Researcher: The target is the bacterial CRISPR-associated endoribonuclease Cas2: MGNYRKYLVVYDVSDDRERHRVSKTLEGYGFRIQKSAFECSLTRSGKERIIERLKALEIETGFVNIYQVHANARVISIGLVPEHDPDGDHAYVV

The starting design is a 67-residue minibinder: GLTPEEEEERRKALHALELLAEVYKSVTDPNHKKALKRLMDRIMRDLPPPVREDVEREFREEFFSSS

Predicted structure:
Amino acid sequence: MGNYRKYLVVYDVSDDRERHRVSKTLEGYGFRIQKSAFECSLTRSGKERIIERLKALEIETGFVNIYQVHANARVISIGLVPEHDPDGDHAYVV
Amino acid sequence: GLTPEEEEERRKALHALELLAEVYKSVTDPNHKKALKRLMDRIMRDLPPPVREDVEREFREEFFSSS
Repeated sequence: MGNYRKYLVVYDVSDDRERHRVSKTLEGYGFRIQKSAFECSLTRSGKERIIERLKALEIETGFVNIYQVHANARVISIGLVPEHDPDGDHAYVV
Repeated sequence: GLTPEEEEERRKALHALELLAEVYKSVTDPNHKKALKRLMDRIMRDLPPPVREDVEREFREEFFSSS
């Protein structure tokens, strides 16, 4: 419970209302480093709680990805996960 | 040089880029690498020109010199 790890939380949500809710949720756990990115220092239970809260938002117009910094980056994706080409904004899996 | 506001933007940008680059290097999924790269590119594009030039040189030396 006392071990903190650093996470980068990135989101791409097109609906303004949904995006605002994601932003407000993340402000409770970390601080913004860019328009669509937060840096969070979280315990295991803190990580589980933020995931639970983001899932409860039921985002339909994008996704939220959580990357652990300084580790093999495990990705936790919430919302619509695109299966798209990584060459820009195209949405297909490679 | 830079105004106090531009110095703060420089500091924030370098911190964000350093963190994104670290995650970029550790992620293996091409889709995630692309998304992270796109975010780094957006940060660079949004900087005021004098700040962008300074950050771009410093960040390129640290991140892209051996890619």

Where does it sit?

Modeller: Two binder helices lie across the target's strands, covering a hydrophobic patch of target L8, V10, I33, Y67 and V69, with polar Q34, E39 and H70 nearby. All structures and binding changes here are computed predictions, not observations.

Researcher: What is the expected effect of V27S+R42Y on the binder?

Modeller: Binding is expected to fall sharply. Binder V27, in the loop between the helices, rests against target Y67, while R42 in helix 2 only grazes target Q34 and S36. The variant cannot be placed reliably. Losing a hydrophobic contact or adding a bulky ring could be responsible, and the starting design remains the current lead.

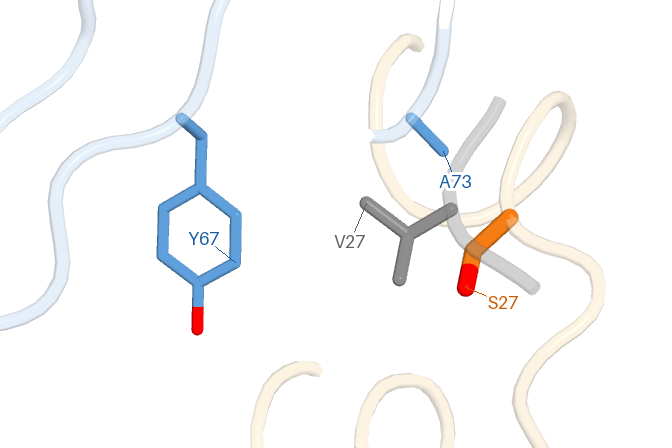
V27S near target Y67 and A73, with the old side chain gray, the new one orange and target residues blue. In every panel, a dashed line is a polar contact in that particular model; the description keeps to bonds found in a majority of the models.

Researcher: Is V23T+K34V+L39S beneficial, detrimental or neutral?

Modeller: Detrimental, by prediction, and the binder docks differently. Its residue 23 leaves target L8, Y67 and V69 for A73, and the previously free position 34 meets target H84. Binder S39 keeps target V10, trades Q34 for Y67, and hydrogen-bonds to N65 and Y67. Those bonds may not repay making two hydrophobic positions polar.

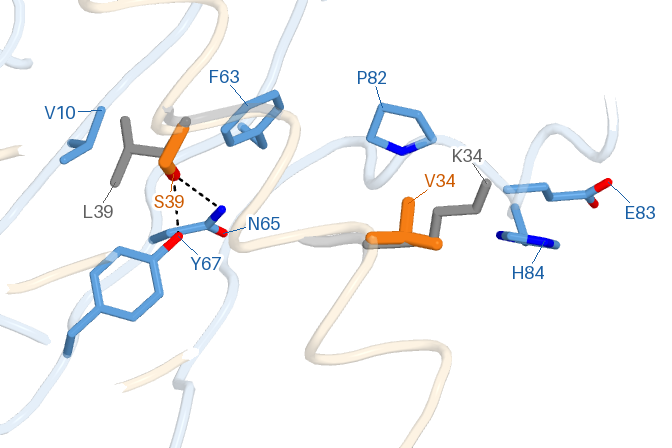
L39S and K34V with target V10, N65, Y67 and H84, the old binder overlaid on the new pose.

Researcher: How does E6G+A35F look?

Modeller: Promising: predicted binding improves, and this becomes the current lead. Binder position 6 stays off the target, but F35 in helix 2 reaches target V10 and F63, which alanine did not. The binder shifts, its A16 gaining target Q34 and its L19 losing target V69. The ring probably helps by covering hydrophobic surface, though it is not tested alone.

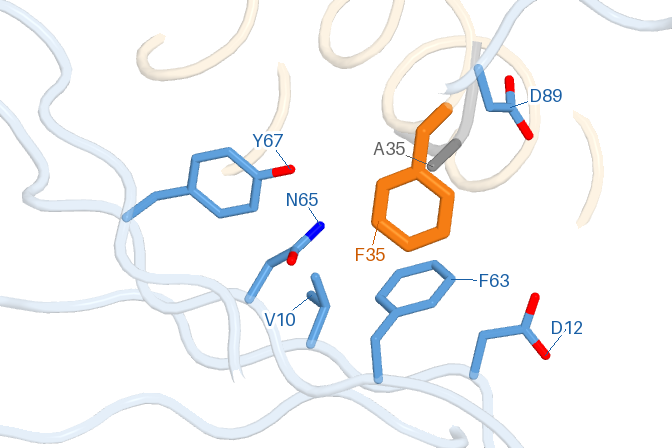
A35F with target V10, F63 and Y67.

Researcher: What should we expect from N31T+R38Y?

Modeller: Essentially no change in predicted binding, so neither is kept. Binder T31 finds target Y92, where asparagine had no partner, while Y38 gives up arginine's faint contact with target D87 and D89. Binder F35 gains target D12, but S26 loses a hydrogen bond to the backbone of target A71. Gains and losses may cancel.

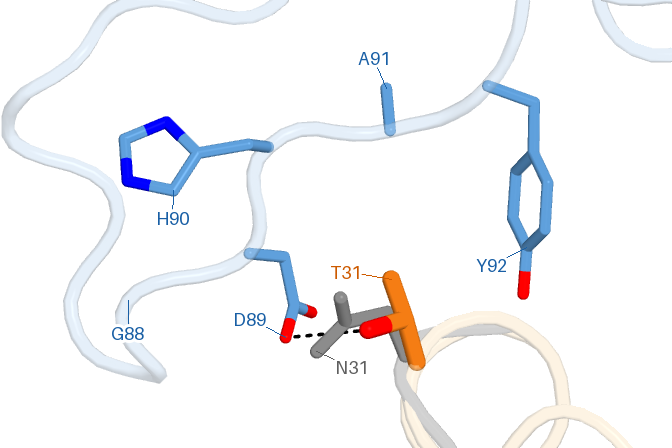
N31T near target D89 and Y92.

Researcher: Which label fits K12R+A13R+R38A?

Modeller: Detrimental, in the prediction. Binder position 12 loses its light touch on target I33 and Q34, position 13 still just skims Q34, and A38 no longer approaches the target's acidic D87 and D89. The binder shifts, its L19 regaining target V69 and its A16 losing target Q34. These marginal contacts offer no clear explanation.

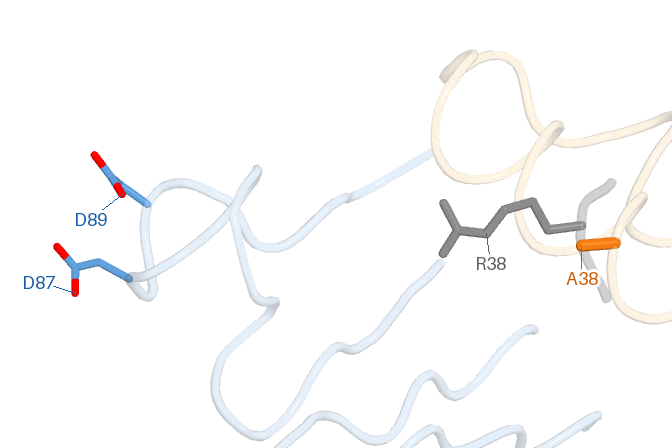
R38A near target D87 and D89.

Researcher: How does A16W+L19Y+L36F look for binding?

Modeller: Very poor; predicted binding deteriorates greatly, with no dependable docking. In the current lead, binder A16 lies against target I33 and Q34, L19 against target E39, and L36 against target Y67. Putting larger rings at all these positions plausibly overcrowds the interface.

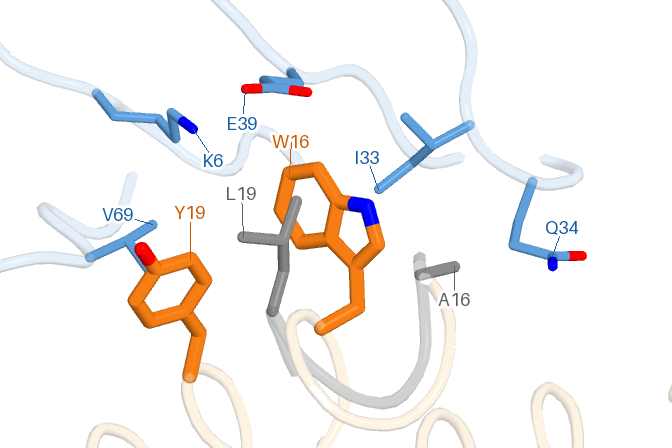
L19Y and A16W with target I33, Q34 and E39.

Researcher: What is K12L+L19M+H32Y expected to do?

Modeller: It is expected to weaken binding severely, and again the model cannot settle on a complex. Binder K12 is peripheral and L19 adjoins target E39, while H32 hydrogen-bonds to target Y67 and nestles against Y67 and V75. Tyrosine may not reproduce that geometry, but the blame cannot be assigned.

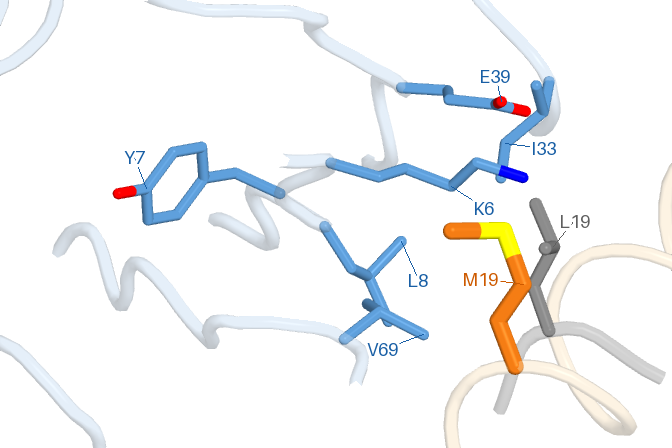
L19M with target L8, I33, E39 and V69.

Researcher: How would you classify K34Q+F35D?

Modeller: As detrimental to predicted binding. Binder position 34 loses target D87, and D35 merely brushes target F63 and N65, where the ring covered V10 and F63. As the binder shifts, it regains target V69 through L19 but loses the contacts from A16 to target Q34 and from S26 to target A71. A short, charged side chain seems ill suited to this hydrophobic spot.

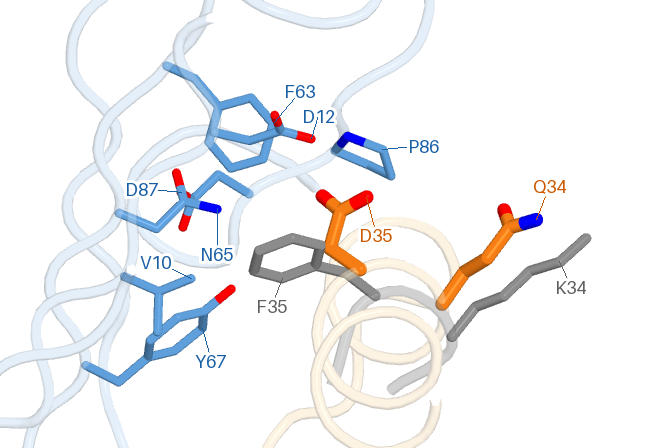
F35D and K34Q with target V10, F63, N65 and D87.

Researcher: How does L20F look?

Modeller: Promising, with better predicted binding, and it joins the current lead. Leucine at this helix 1 position contacts only target L8, whereas phenylalanine also reaches target V10 and A37. This substitution stands alone, so it earns the credit, probably by filling spare hydrophobic space over the strands.

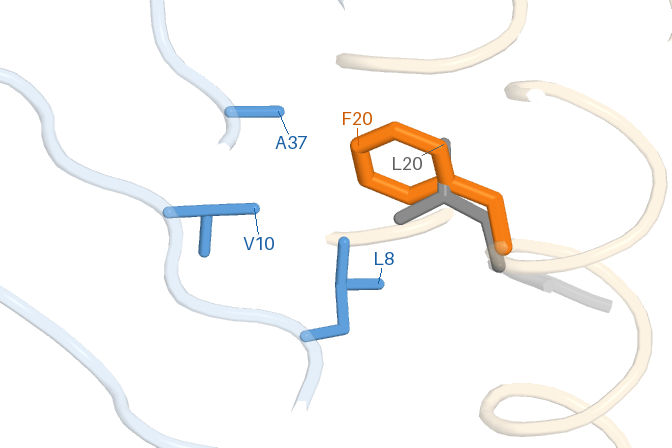
L20F with target L8, V10 and A37.

Researcher: What effect do you expect from E22Q+T28S+L39V?

Modeller: It is expected to enhance binding, and all three are carried forward. Binder Q22 lies against target V69 and H70 and hydrogen-bonds to H70, as glutamate did. Loop position 28 stays off the target, and binder V39 retains target V10. Removing a charge or trimming a side chain might help, but the unchanged contacts do not explain the gain.

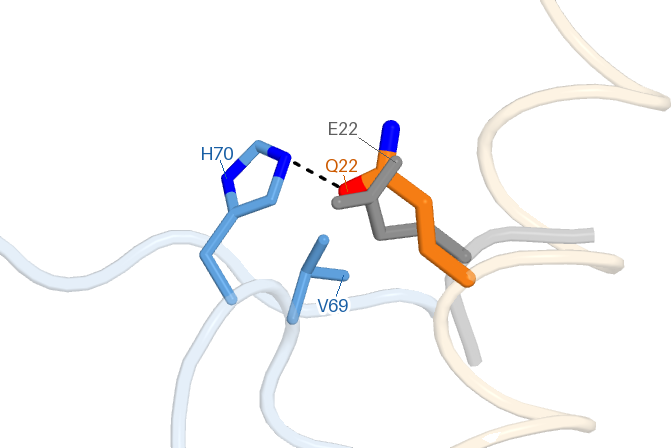
E22Q with target V69 and H70.

Researcher: Beneficial, detrimental or neutral for H32L?

Modeller: Strongly detrimental, as modelled. Binder L32 only grazes target N65 and Y67, losing histidine's hydrogen bond to Y67 and its close fit with Y67 and V75. The binder moves, and its V23 loses target V69. Together with the H32Y design, this suggests that histidine's particular shape and polar ring help set the docking.

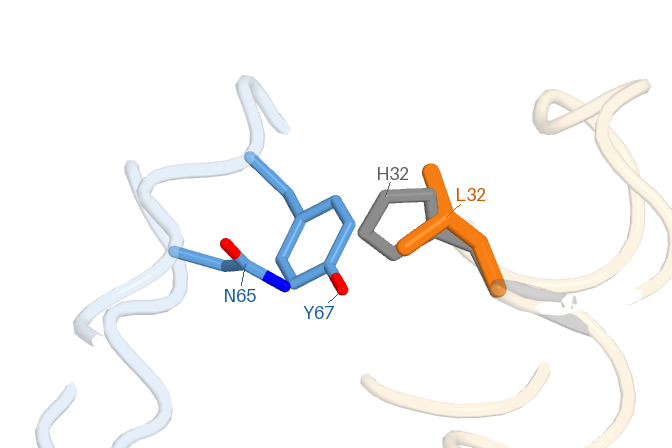
H32L with target N65 and Y67, the old binder overlaid on the new pose.

Researcher: How does L19F fare?

Modeller: Poorly; predicted binding declines. Binder L19 contacts target E39, and phenylalanine adds target K6, Y7, L8, I33 and V69. Touching more of the target does not guarantee a better fit. The ring may be crowded here, and the tyrosine and methionine designs also suggest little tolerance for replacing this leucine.

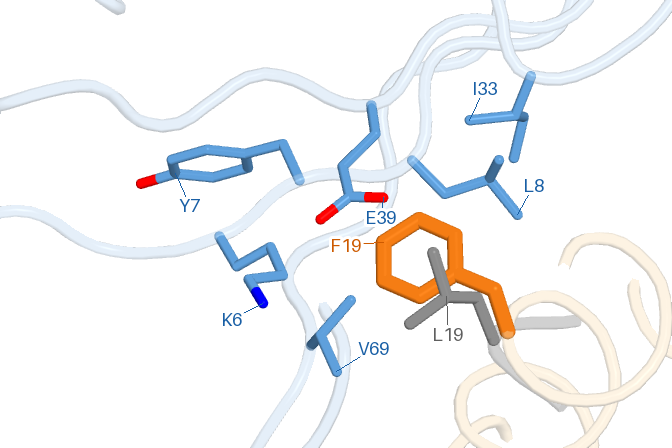
L19F with target K6, Y7, L8, I33, E39 and V69.

Researcher: What is the expectation for A13E+F35Y?

Modeller: It is expected to diminish binding. Binder position 13 skims target Q34 either way. In the current lead, binder F35 contacts target V10, F63, Y67 and D89, but tyrosine keeps only V10 and F63. Its hydroxyl may sit awkwardly, although the new charge at position 13 could also contribute.

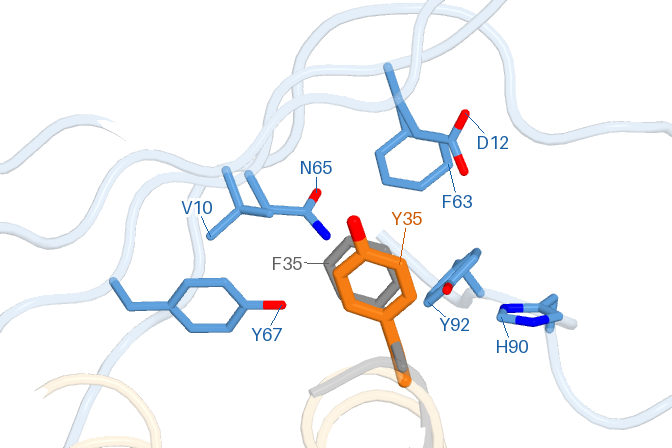
F35Y with target V10, F63 and Y67.

Researcher: Which label goes to V23F+R38F?

Modeller: Strongly detrimental in the prediction, with no trustworthy placement. Binder V23 fits among target L8, Y67 and V69, and R38 by now forms a salt bridge with target D12. A ring at 23 may be too large for that space, and one at 38 cannot pair with the acid.

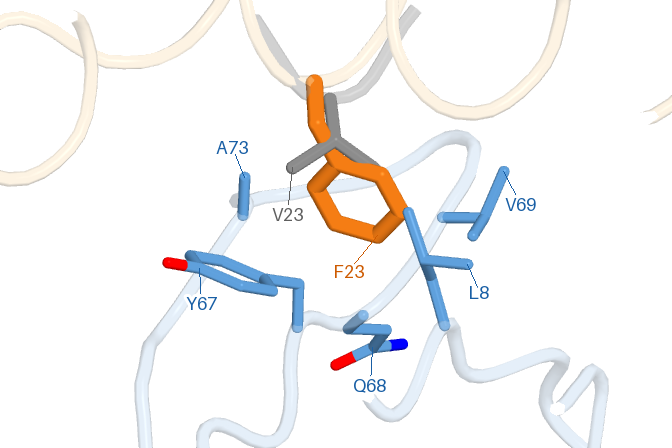
V23F with target L8, Y67 and V69, the variant overlaid on the earlier design's pose.

Researcher: How does E7Q+S26G+N31S look?

Modeller: Unremarkable, with predicted binding about the same, so the current lead stands. Binder position 7 is away from the target, and position 26 remains at the fringe near target A71. Binder S31 loses asparagine's contact with target D89, which apparently contributes little.

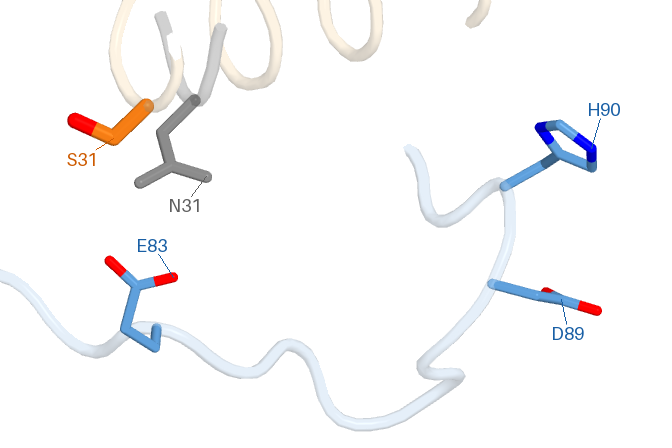
N31S near target D89 and H90.

Researcher: What do you anticipate for R42E+D46A?

Modeller: No real effect is expected, and neither is retained. Binder R42 hydrogen-bonds to the backbone of target K35, whereas glutamate only brushes target Q34 and K35. Position 46 has no lasting partner. The binder shifts and its A16 loses target Q34, so both lost contacts seem dispensable here.

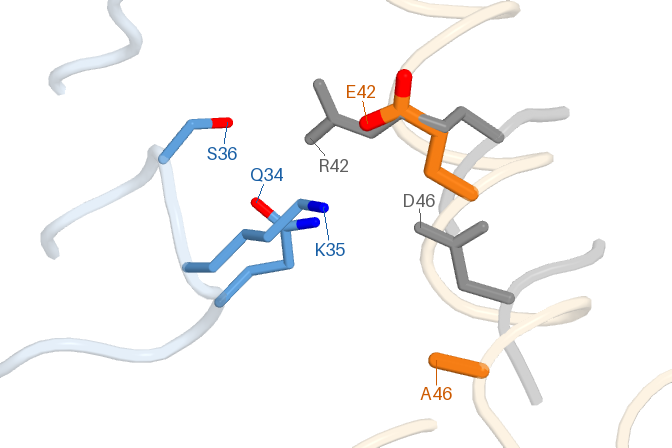
R42E and D46A near target Q34, K35 and S36.

Researcher: How would you label A13L+V23I+S26A?

Modeller: Predicted to be strongly detrimental. Binder I23 keeps valine's partners, target L8, Y67 and V69, and positions 13 and 26 remain marginal. However, binder Q22 loses target H70, hydrogen bond included, and A16 loses target Q34, while L19 gains target V69. Isoleucine's extra bulk might nudge helix 1, but its role is not isolated.

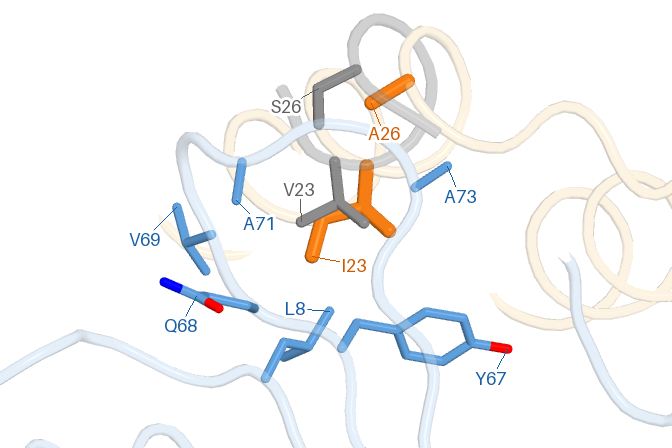
V23I and S26A with target L8, Y67, V69, A71 and A73.

Researcher: And how does R38K look?

Modeller: Much the same in predicted binding, so arginine stays. Lysine preserves this binder position's salt bridge with target D12, suggesting that either long, positive side chain can serve.

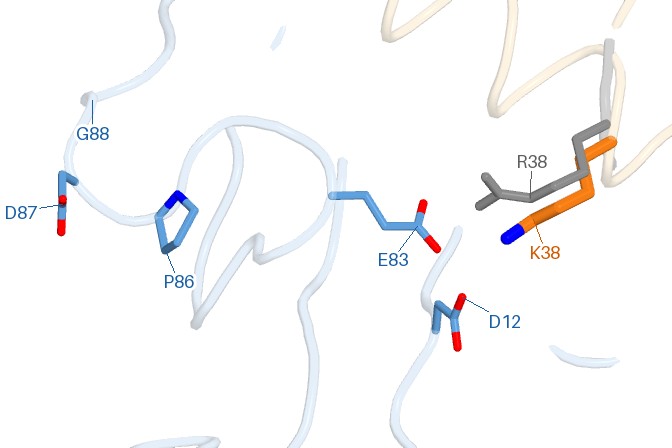
R38K with target D12 and D87.

Researcher: What is the expected effect of N31R+R38K+R42E?

Modeller: Little or none is predicted, and the current lead is unchanged. Binder R31 trades target D89 for a slight touch on D85, K38 keeps the bridge to target D12, and E42 loses the bond to the backbone of target K35. Binder D46 now forms a salt bridge with that lysine and F35 gains target D12, while A16 loses target Q34. These exchanges appear to balance.

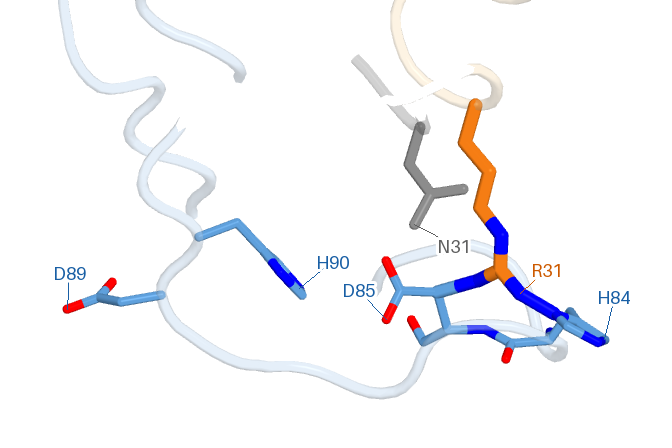
N31R near target D85 and D89.

Researcher: Which design is best overall?

Modeller: The one carrying E6G+L20F+E22Q+T28S+A35F+L39V, with a confidently modelled interface and far better predicted binding than the start: GLTPEGEEERRKALHALELFAQVYKSVSDPNHKKFLKRVMDRIMRDLPPPVREDVEREFREEFFSSS

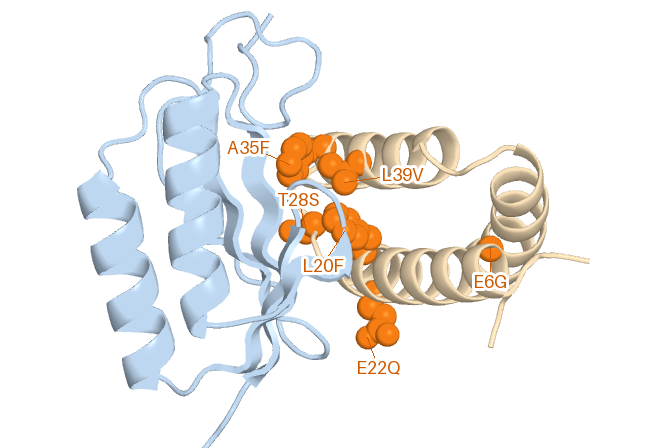
The whole final complex, with the target pale blue, the binder pale orange and side chains that differ from the start as orange spheres.

Researcher: What does this target want from a binder?

Modeller: The predictions favor a hydrophobic face fitted closely to the strands. That means phenylalanine at binder position 20, over target L8, V10 and A37, and probably at 35, over target V10, F63 and Y67. Around them they favor the compact binder residues A16, L19, V23, V27, L36 and V39, although most of that evidence comes from combined substitutions.

Among polar contacts, they favor binder H32 bonded to target Y67, with weaker support for binder Q22 at target H70 and arginine or lysine at 38 facing target D12. Binder H15 at target E39 and I43 at target Q34 persist but are untested. Binder positions 7, 31 and 46 look tolerant, and 42 accepts glutamate.

The predictions argue against replacing binder H32 or putting a ring at 19. Less certainly, they disfavor enlarging 16, 23 or 36 and adding polar groups at 23, 27, 35 or 39. Extra bulk appears to pay only where the target leaves room for it.